Researcher: The target is a primase-like DNA-binding domain-containing protein from Rhodovulum: YREESDPVGAFLTESAIVTGAEADFIYSRELIEAFNFWLEDRGETRWGGRTVSNRLKQKASRWRHPHTGKSFIPAKRDATGYRGLRFTDEFAVRMADRRDHGGAGAPVAEPF

The starting nanobody, numbered sequentially: EVQLVESGGGLVQAGGSLRLSCVASGIITDDDAMAWYRQPPGNERDWVATILGDRTDYADSVKGRFTVSRDNAKNTLYLQMNSLEPEDTATYYCWDFDRDIWGQGTLVTVSS

Predicted starting complex, target first:
């Protein structure tokens, strides 16, 4: 039910950990592709990068971990992304396995 | 096309204050994530502060001394810097997340 009304929220809940740590960082293009991989893995159609990016930013502005107060924020290293966020080990393995064996949802660098 | 121009840098004694401005040539709103970064001489660019909606976040080294704010009517981002230390010497840049653009920077030198 909530998935249908907030797929970005569901994706983050299933696939990511909000650590608040400076060392944890996911590039925007990686996060967008990861979300679209998650959608395709569920039989859903990919979203445009701008739409995903706007929804991720909306989540960053509002979310705090209920027990730790930790959050993630828009940030810049050599490219744009989010600080304080990493993939779960399980999801990272799934993405790596899909790239190696199937090619479906293979990462595509999209300008954003 | 939007451009960012920083100003307000200069030479100041330790313990002093400066207010930096970043004027955008286009409209900025509360939905725009904007940040201050700084690059000390001979070093990499470091994150200083971020503003997105009502959320502000600061690097530990500047918490309690620096305040980021925004005046959307003037398309301007501010950084109020108090209790300046020689370690704050750097070129300060503003950054817009959605547009992934930087200003040209404004130099702050804090003498001991």
């Amino acid at each position: 039910y909530r998935e249908e009304s907030d797929p970005v929220g569901a994706f983050l809940t299933e696939s990511a950990i909000v650590t608040g740590a400076e060392a944890d960082f996911i590039y925007s293009r990686e996060l967008i592709e990861a979300f679209n991989f998650w959608l395709e893995d569920r039989g859903e159609t990919r979203w445009g990068g701008r739409t995903v990016s706007n929804r991720l930013k909306q989540k960053a502005s509002r979310w705090r971990h209920p027990h730790t107060g930790k959050s993630f924020i828009p940030a810049k290293r050599d490219a744009t992304g989010y600080r304080g966020l990493r993939f779960t080990d399980e999801f990272a393995v799934r993405m790596a396995d899909r790239r190696d064996h199937g090619g479906a949802g293979a990462p595509v660098a999209e300008p954003f | 096309e939007v451009q960012l121009v920083e100003s307000g840098g200069g030479l100041v004694q330790a313990g002093g204050s400066l207010r930096l401005s970043c004027v955008a040539s286009g409209i900025i709103t509360d939905d725009d994530a904007m940040a201050w970064y700084r690059q000390p001489p001979g070093n990499e660019r470091d994150w200083v502060a971020t503003i997105l909606g009502d959320r502000t976040d600061y690097a530990d080294s500047v918490k309690g001394r620096f305040t980021v704010s925004r005046d959307n009517a003037k398309n301007t981002l501010y950084l109020q810097m108090n209790s300046l230390e020689p370690e704050d010497t750097a070129t300060y840049y503003c950054w817009d997340f959605d547009r992934d653009i930087w200003g040209q920077g404004t130099l702050v030198t804090v003498s001991s």

Modeller: Every structure and outcome here comes from prediction rather than measurement.

Researcher: The first mutant changes the binder's D to G at position 31 and D to F at 98. Both aspartates meet target K57, by backbone hydrogen bond and salt bridge respectively. Is it less sticky?

Modeller: Yes, less sticky in prediction, so the start remains our reference. F98 still lies against K57, but both polar links disappear, probably explaining the loss.

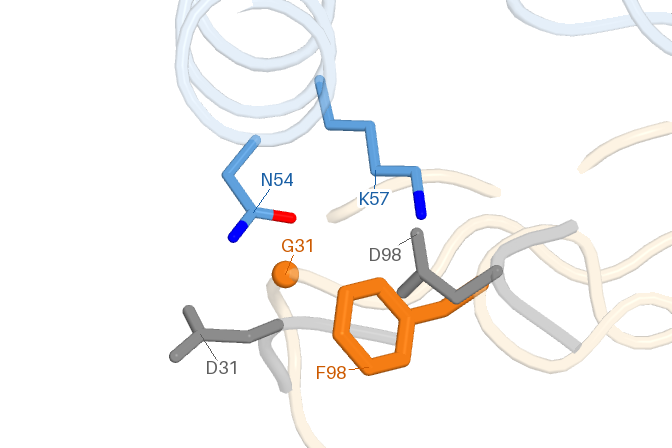
D to F at 98 and D to G at 31 near target N54 and K57, with old side chains gray, new ones orange and the target blue. Each close-up shows one of several predicted models, with close polar atoms joined by dashes; the text goes by what most predictions agree on, which may be fewer bonds.

Researcher: In CDR3, F97 rests against target K57, P74, T80 and Y82. Would F to S hold more firmly?

Modeller: Yes, more firmly as modelled, and it becomes the reference. Serine only grazes P74, but binder T50 gains a hydrogen bond to target R83, and binder W47 reaches E22. Removing the ring may let the nanobody settle differently.

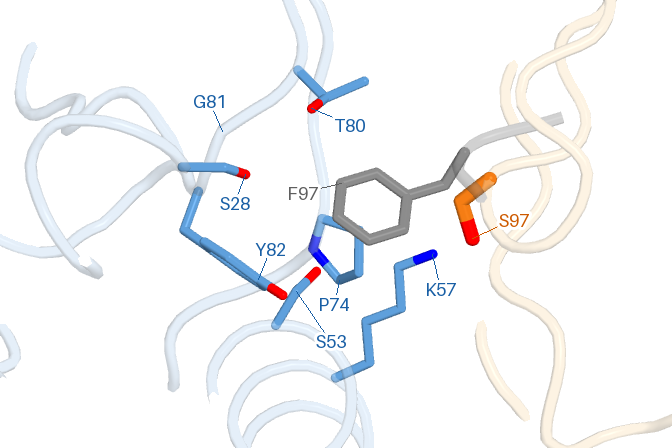
F to S at 97, with target K57, P74, T80 and Y82.

Researcher: Binder A33 touches target P74, L52 touches S61 and I73, and R55 hydrogen-bonds to S71. Does combining A to S at 33, L to A at 52 and R to E at 55 hurt?

Modeller: Yes, predicted binding suffers badly. No reliable complex emerges, so I cannot single out a replacement.

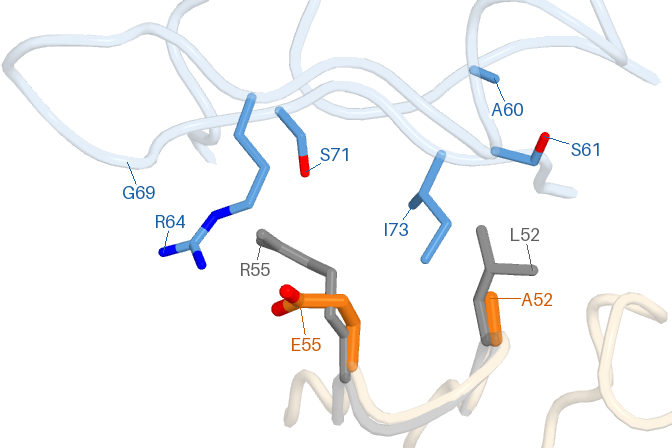
R to E at 55 and L to A at 52, overlaid on the reference pose by target S61, R64, S71 and I73.

Researcher: Binder D31 brushes target S61, while W95 covers P74, A75 and K76. Is D to L at 31 with W to F at 95 worse than the reference?

Modeller: Yes, its computed binding is far worse, with no dependable placement. The smaller ring may cover that strand poorly, though leucine could also contribute.

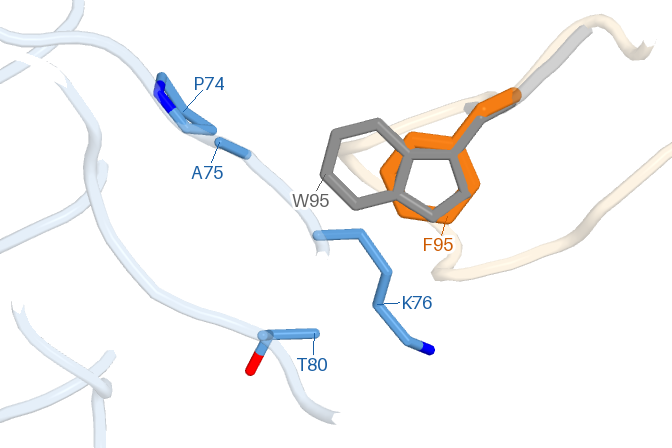
W to F at 95, overlaid on the reference pose by target P74, A75 and K76.

Researcher: Binder S97 grazes target P74, and D100 forms a salt bridge with K76. With S to N at 97 and D to E at 100, is it less sticky?

Modeller: Yes, much less in prediction, and the pose is uncertain. The charge is retained, so the added bulk at either position may matter.

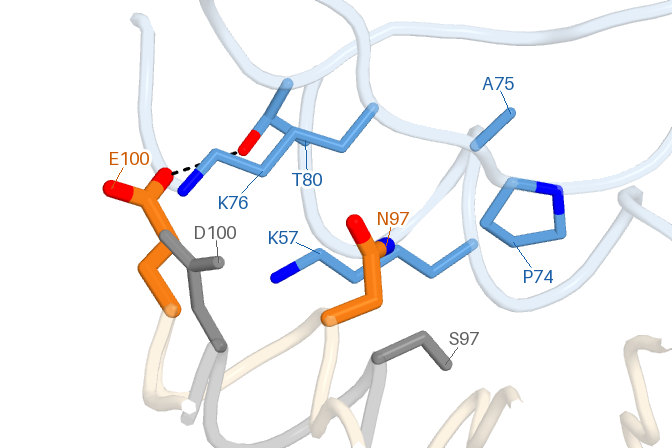
D to E at 100 and S to N at 97, with target K57, P74 and K76.

Researcher: Would A to L at 33 alone, where the CDR1 alanine meets target P74, give a firmer hold?

Modeller: No, a far weaker predicted hold, without a convincing pose. There is probably little room beside that proline.

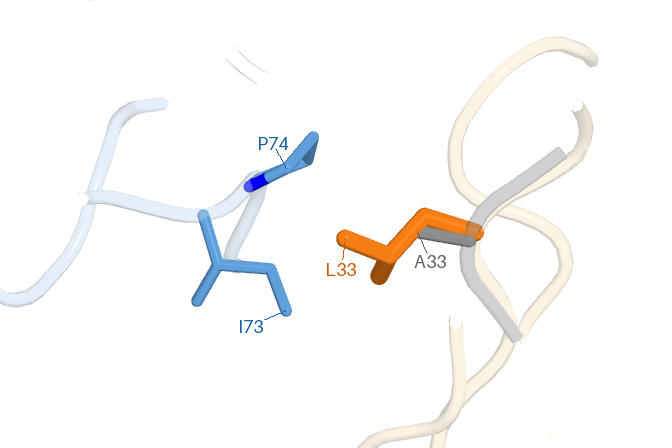
A to L at 33, overlaid on the reference pose by target I73 and P74.

Researcher: In CDR2, L52 contacts target S61 and I73, and D57 just reaches I73. Before I order L to F at 52 with D to W at 57, do they hurt?

Modeller: No, they help predicted binding, and this becomes the reference. Both rings meet S61, and W57 also lies on I73. Covering that isoleucine plausibly suits a hydrophobic residue better than an acid, though credit belongs to the pair.

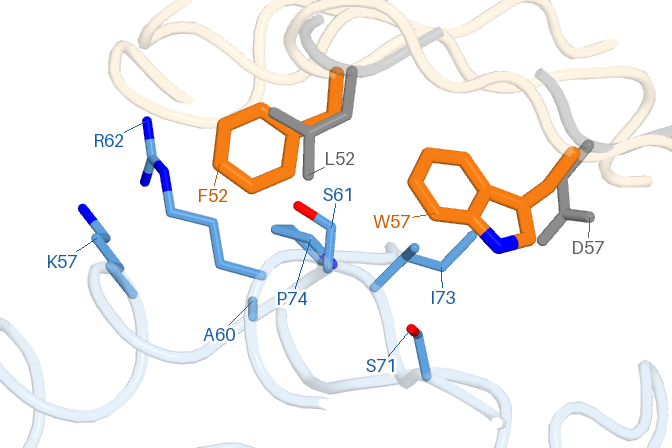
L to F at 52 and D to W at 57, with target S61 and I73.

Researcher: Binder W95 spans target P74 to K76, and D100 pairs with K76. Is W to Y at 95 with D to Q at 100 worse?

Modeller: Yes, far worse as modelled, with no trustworthy complex. Shrinking the ring and removing the charge may both weaken the grip around K76.

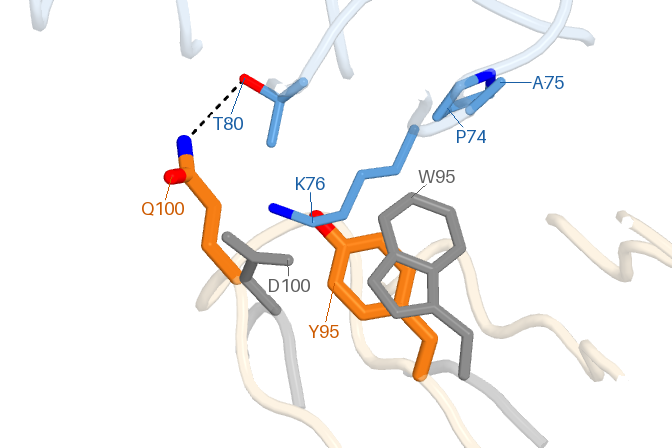
W to Y at 95 and D to Q at 100, with target P74, A75 and K76.

Researcher: Binder T50 touches target I73, F52 touches S61, and D98 skims K57. Does T to G at 50, F to E at 52 and D to G at 98 reduce stickiness?

Modeller: Yes, sharply in prediction, leaving the pose unresolved. Lost packing and more flexible loops are possible causes.

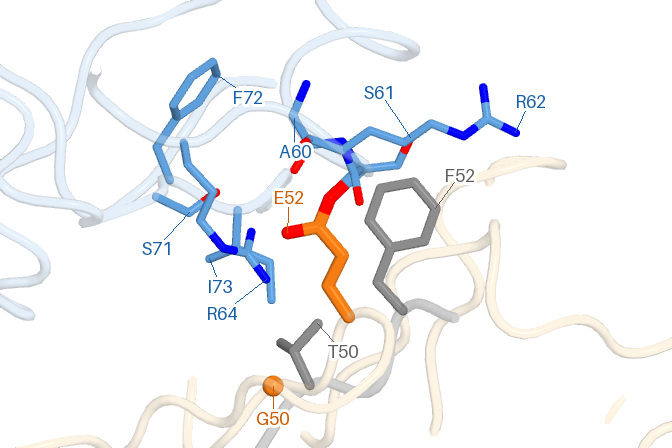
F to E at 52 and T to G at 50, with target S61 and I73.

Researcher: Would D to I at 100 alone, replacing the salt-bridge partner of target K76, hold more firmly?

Modeller: No, it is expected to hold far less firmly. Isoleucine contacts target T80 but cannot pair with the lysine. Binder D98 gains a bridge to K57, which apparently cannot compensate.

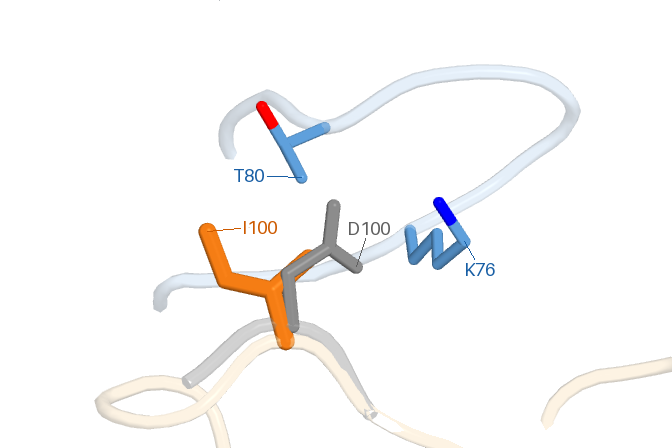
D to I at 100, with target K76 and T80.

Researcher: What about W to M at 95, over target P74 to K76, with D to E at 98, which skims K57? Does that hurt?

Modeller: Yes, predicted binding suffers greatly, and no credible pose appears. Every mutant lacking W95 so far fares similarly, suggesting its broad ring matters, although each carries another replacement.

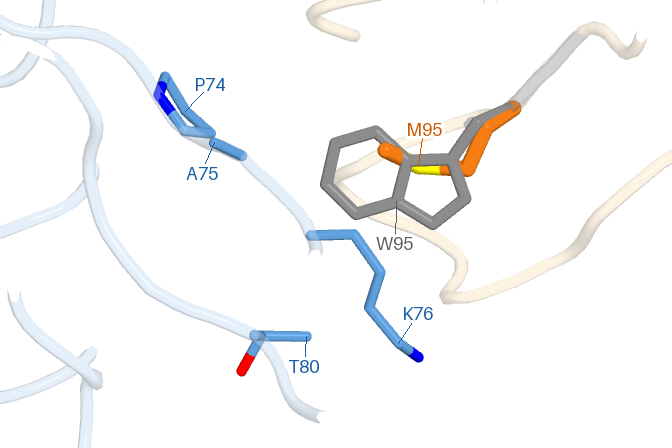
W to M at 95, overlaid on the reference pose by target P74, A75 and K76.

Researcher: Is D to S at 100, again replacing the acid paired with target K76, worse than the reference?

Modeller: Yes, worse in prediction, though milder than isoleucine. Serine only brushes K76 and T80. Both single replacements point to the salt bridge's value.

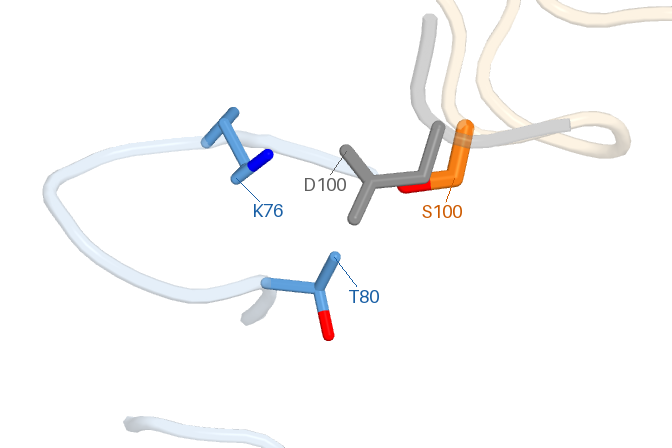
D to S at 100, with target K76 and T80.

Researcher: Binder F52 and W57 both touch target S61, and W57 also covers I73. With F to N at 52 and W to L at 57, is it less sticky?

Modeller: Yes, less sticky as computed. N52 keeps S61 and hydrogen-bonds to the target's A60 backbone, while L57 keeps only I73. The new bond may not repay the lost hydrophobic surface.

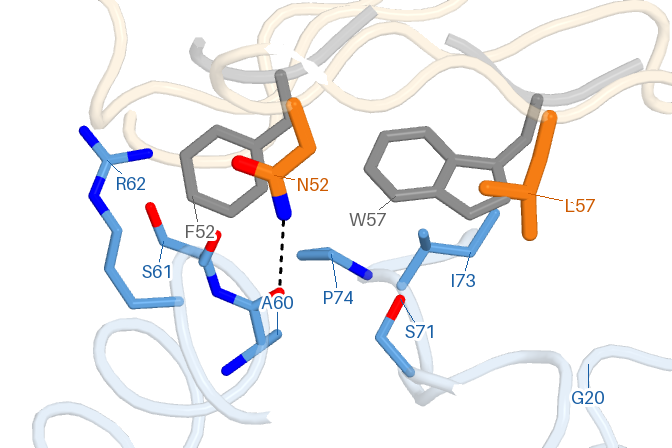
F to N at 52 and W to L at 57, with target A60, S61 and I73.

Researcher: Would T to V at 50, against target I73, and F to I at 52, against S61, tighten the hold?

Modeller: No, the predicted hold loosens. Both contacts persist and I52 adds target P74, so the contacts don't explain it.

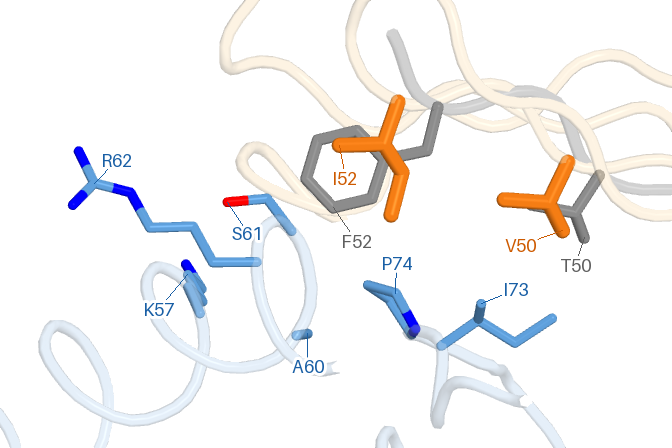
F to I at 52 and T to V at 50, with target S61, I73 and P74.

Researcher: Binder A59 grazes target E22, and S97 sits against P74. Does A to V at 59 with S to N at 97 hurt?

Modeller: Yes, modelled binding suffers. V59 meets E22 more fully and N97 retains P74, but binder D60 loses its backbone hydrogen bond to E22, which may contribute.

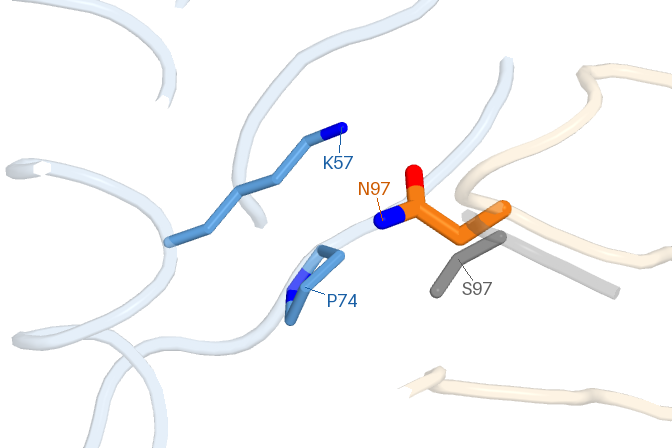
S to N at 97, with target K57 and P74.

Researcher: Binder G53 has no steady contact, R55 hydrogen-bonds to target S61 and S71 near R64, and W57 covers S61 and I73. Is G to N at 53, R to N at 55 and W to V at 57 worse?

Modeller: No, it is predicted to be better, and becomes the reference. N53 brushes S61, V57 keeps I73, and N55 keeps the S71 bond while resting against R64. Removing a positive charge beside that arginine may help, as may the bridge binder D98 gains to target K57.

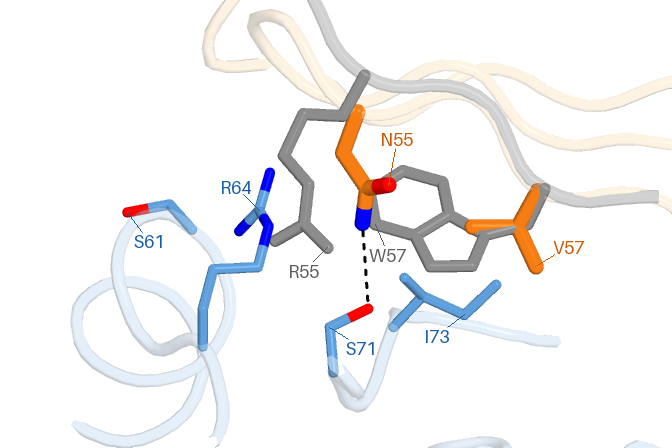
R to N at 55 and W to V at 57, with target S61, R64, S71 and I73.

Researcher: Binder F52 now touches target K57, A60, S61 and P74, and N55 meets R64 and S71. With F to L at 52 and N to Y at 55, is it less sticky?

Modeller: No, stickier in prediction, so it becomes the reference. L52 trades K57 for I73. Y55 lies across S61, R64, K70, S71 and I73 and hydrogen-bonds to S71's backbone, while binder N53 gains a bond to S61. The pair probably fits this surface more closely.

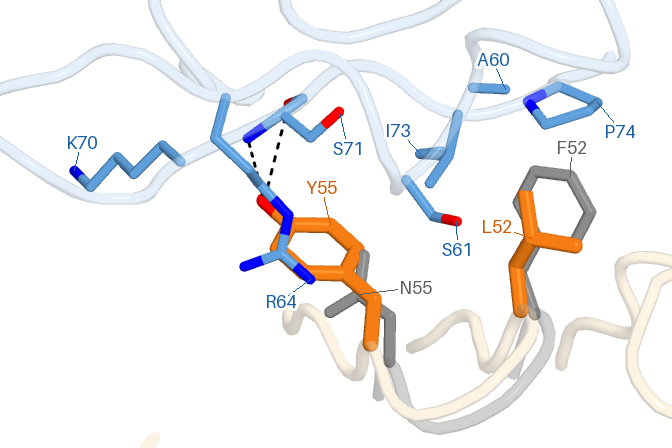
N to Y at 55 and F to L at 52, with target S61, R64, K70, S71 and I73.

Researcher: Binder N53 hydrogen-bonds to target S61 and R62, and S97 touches P74. Would N to S at 53 with S to R at 97 hold more firmly?

Modeller: No, far less firmly as modelled. S53 loses both bonds and only grazes target R64. R97 reaches S61 and P74 and bonds to target K57's backbone, but sits near its positive charge. Lost bonds and repulsion could both contribute.

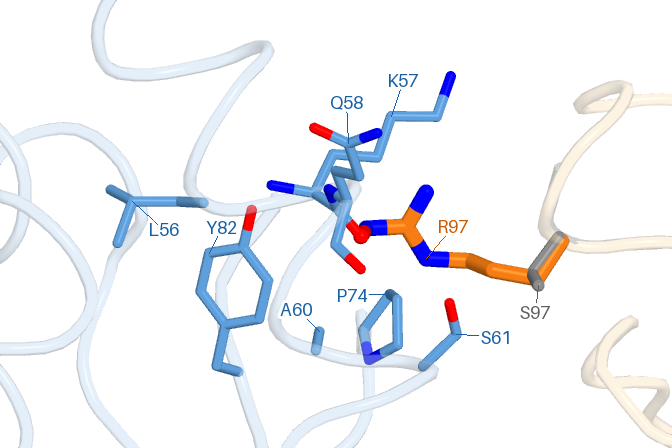
S to R at 97, with the earlier binder overlaid on the new pose by target K57, S61 and P74.

Researcher: Which design is best overall, and what does this target want?

Modeller: The last reference, with N53, Y55, V57 and S97 and its original L52 restored. Its interface is confidently modelled, and its predicted binding is far better than the start's: EVQLVESGGGLVQAGGSLRLSCVASGIITDDDAMAWYRQPPGNERDWVATILNDYTVYADSVKGRFTVSRDNAKNTLYLQMNSLEPEDTATYYCWDSDRDIWGQGTLVTVSS

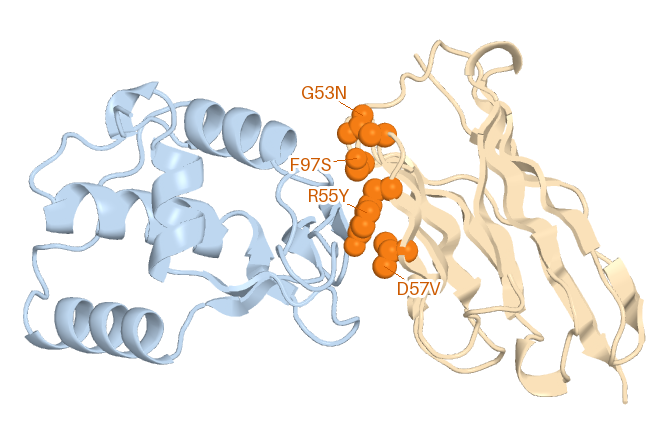
The final complex, with the target pale blue, the binder pale orange and side chains differing from the start as orange spheres.

Modeller: The predictions favor a binder that covers the target's strand from I73 to K76. That means W95 across it, small A33 and S97 beside P74, and T50, L52 and V57 around I73, with framework Y37 bonding to K76's backbone. They favor aspartates at binder positions 100 and 98, facing target K76 and K57. On the neighboring target loops, they favor a hydrogen-bonding asparagine at binder position 53 and an uncharged aromatic at 55.

Single replacements argue against bulk at 33, phenylalanine at 97 and losing the acid at 100. Less certainly, because those replacements come in combinations, the predictions discourage replacing W95, making 52 polar or putting positive charge near target K57 and R64.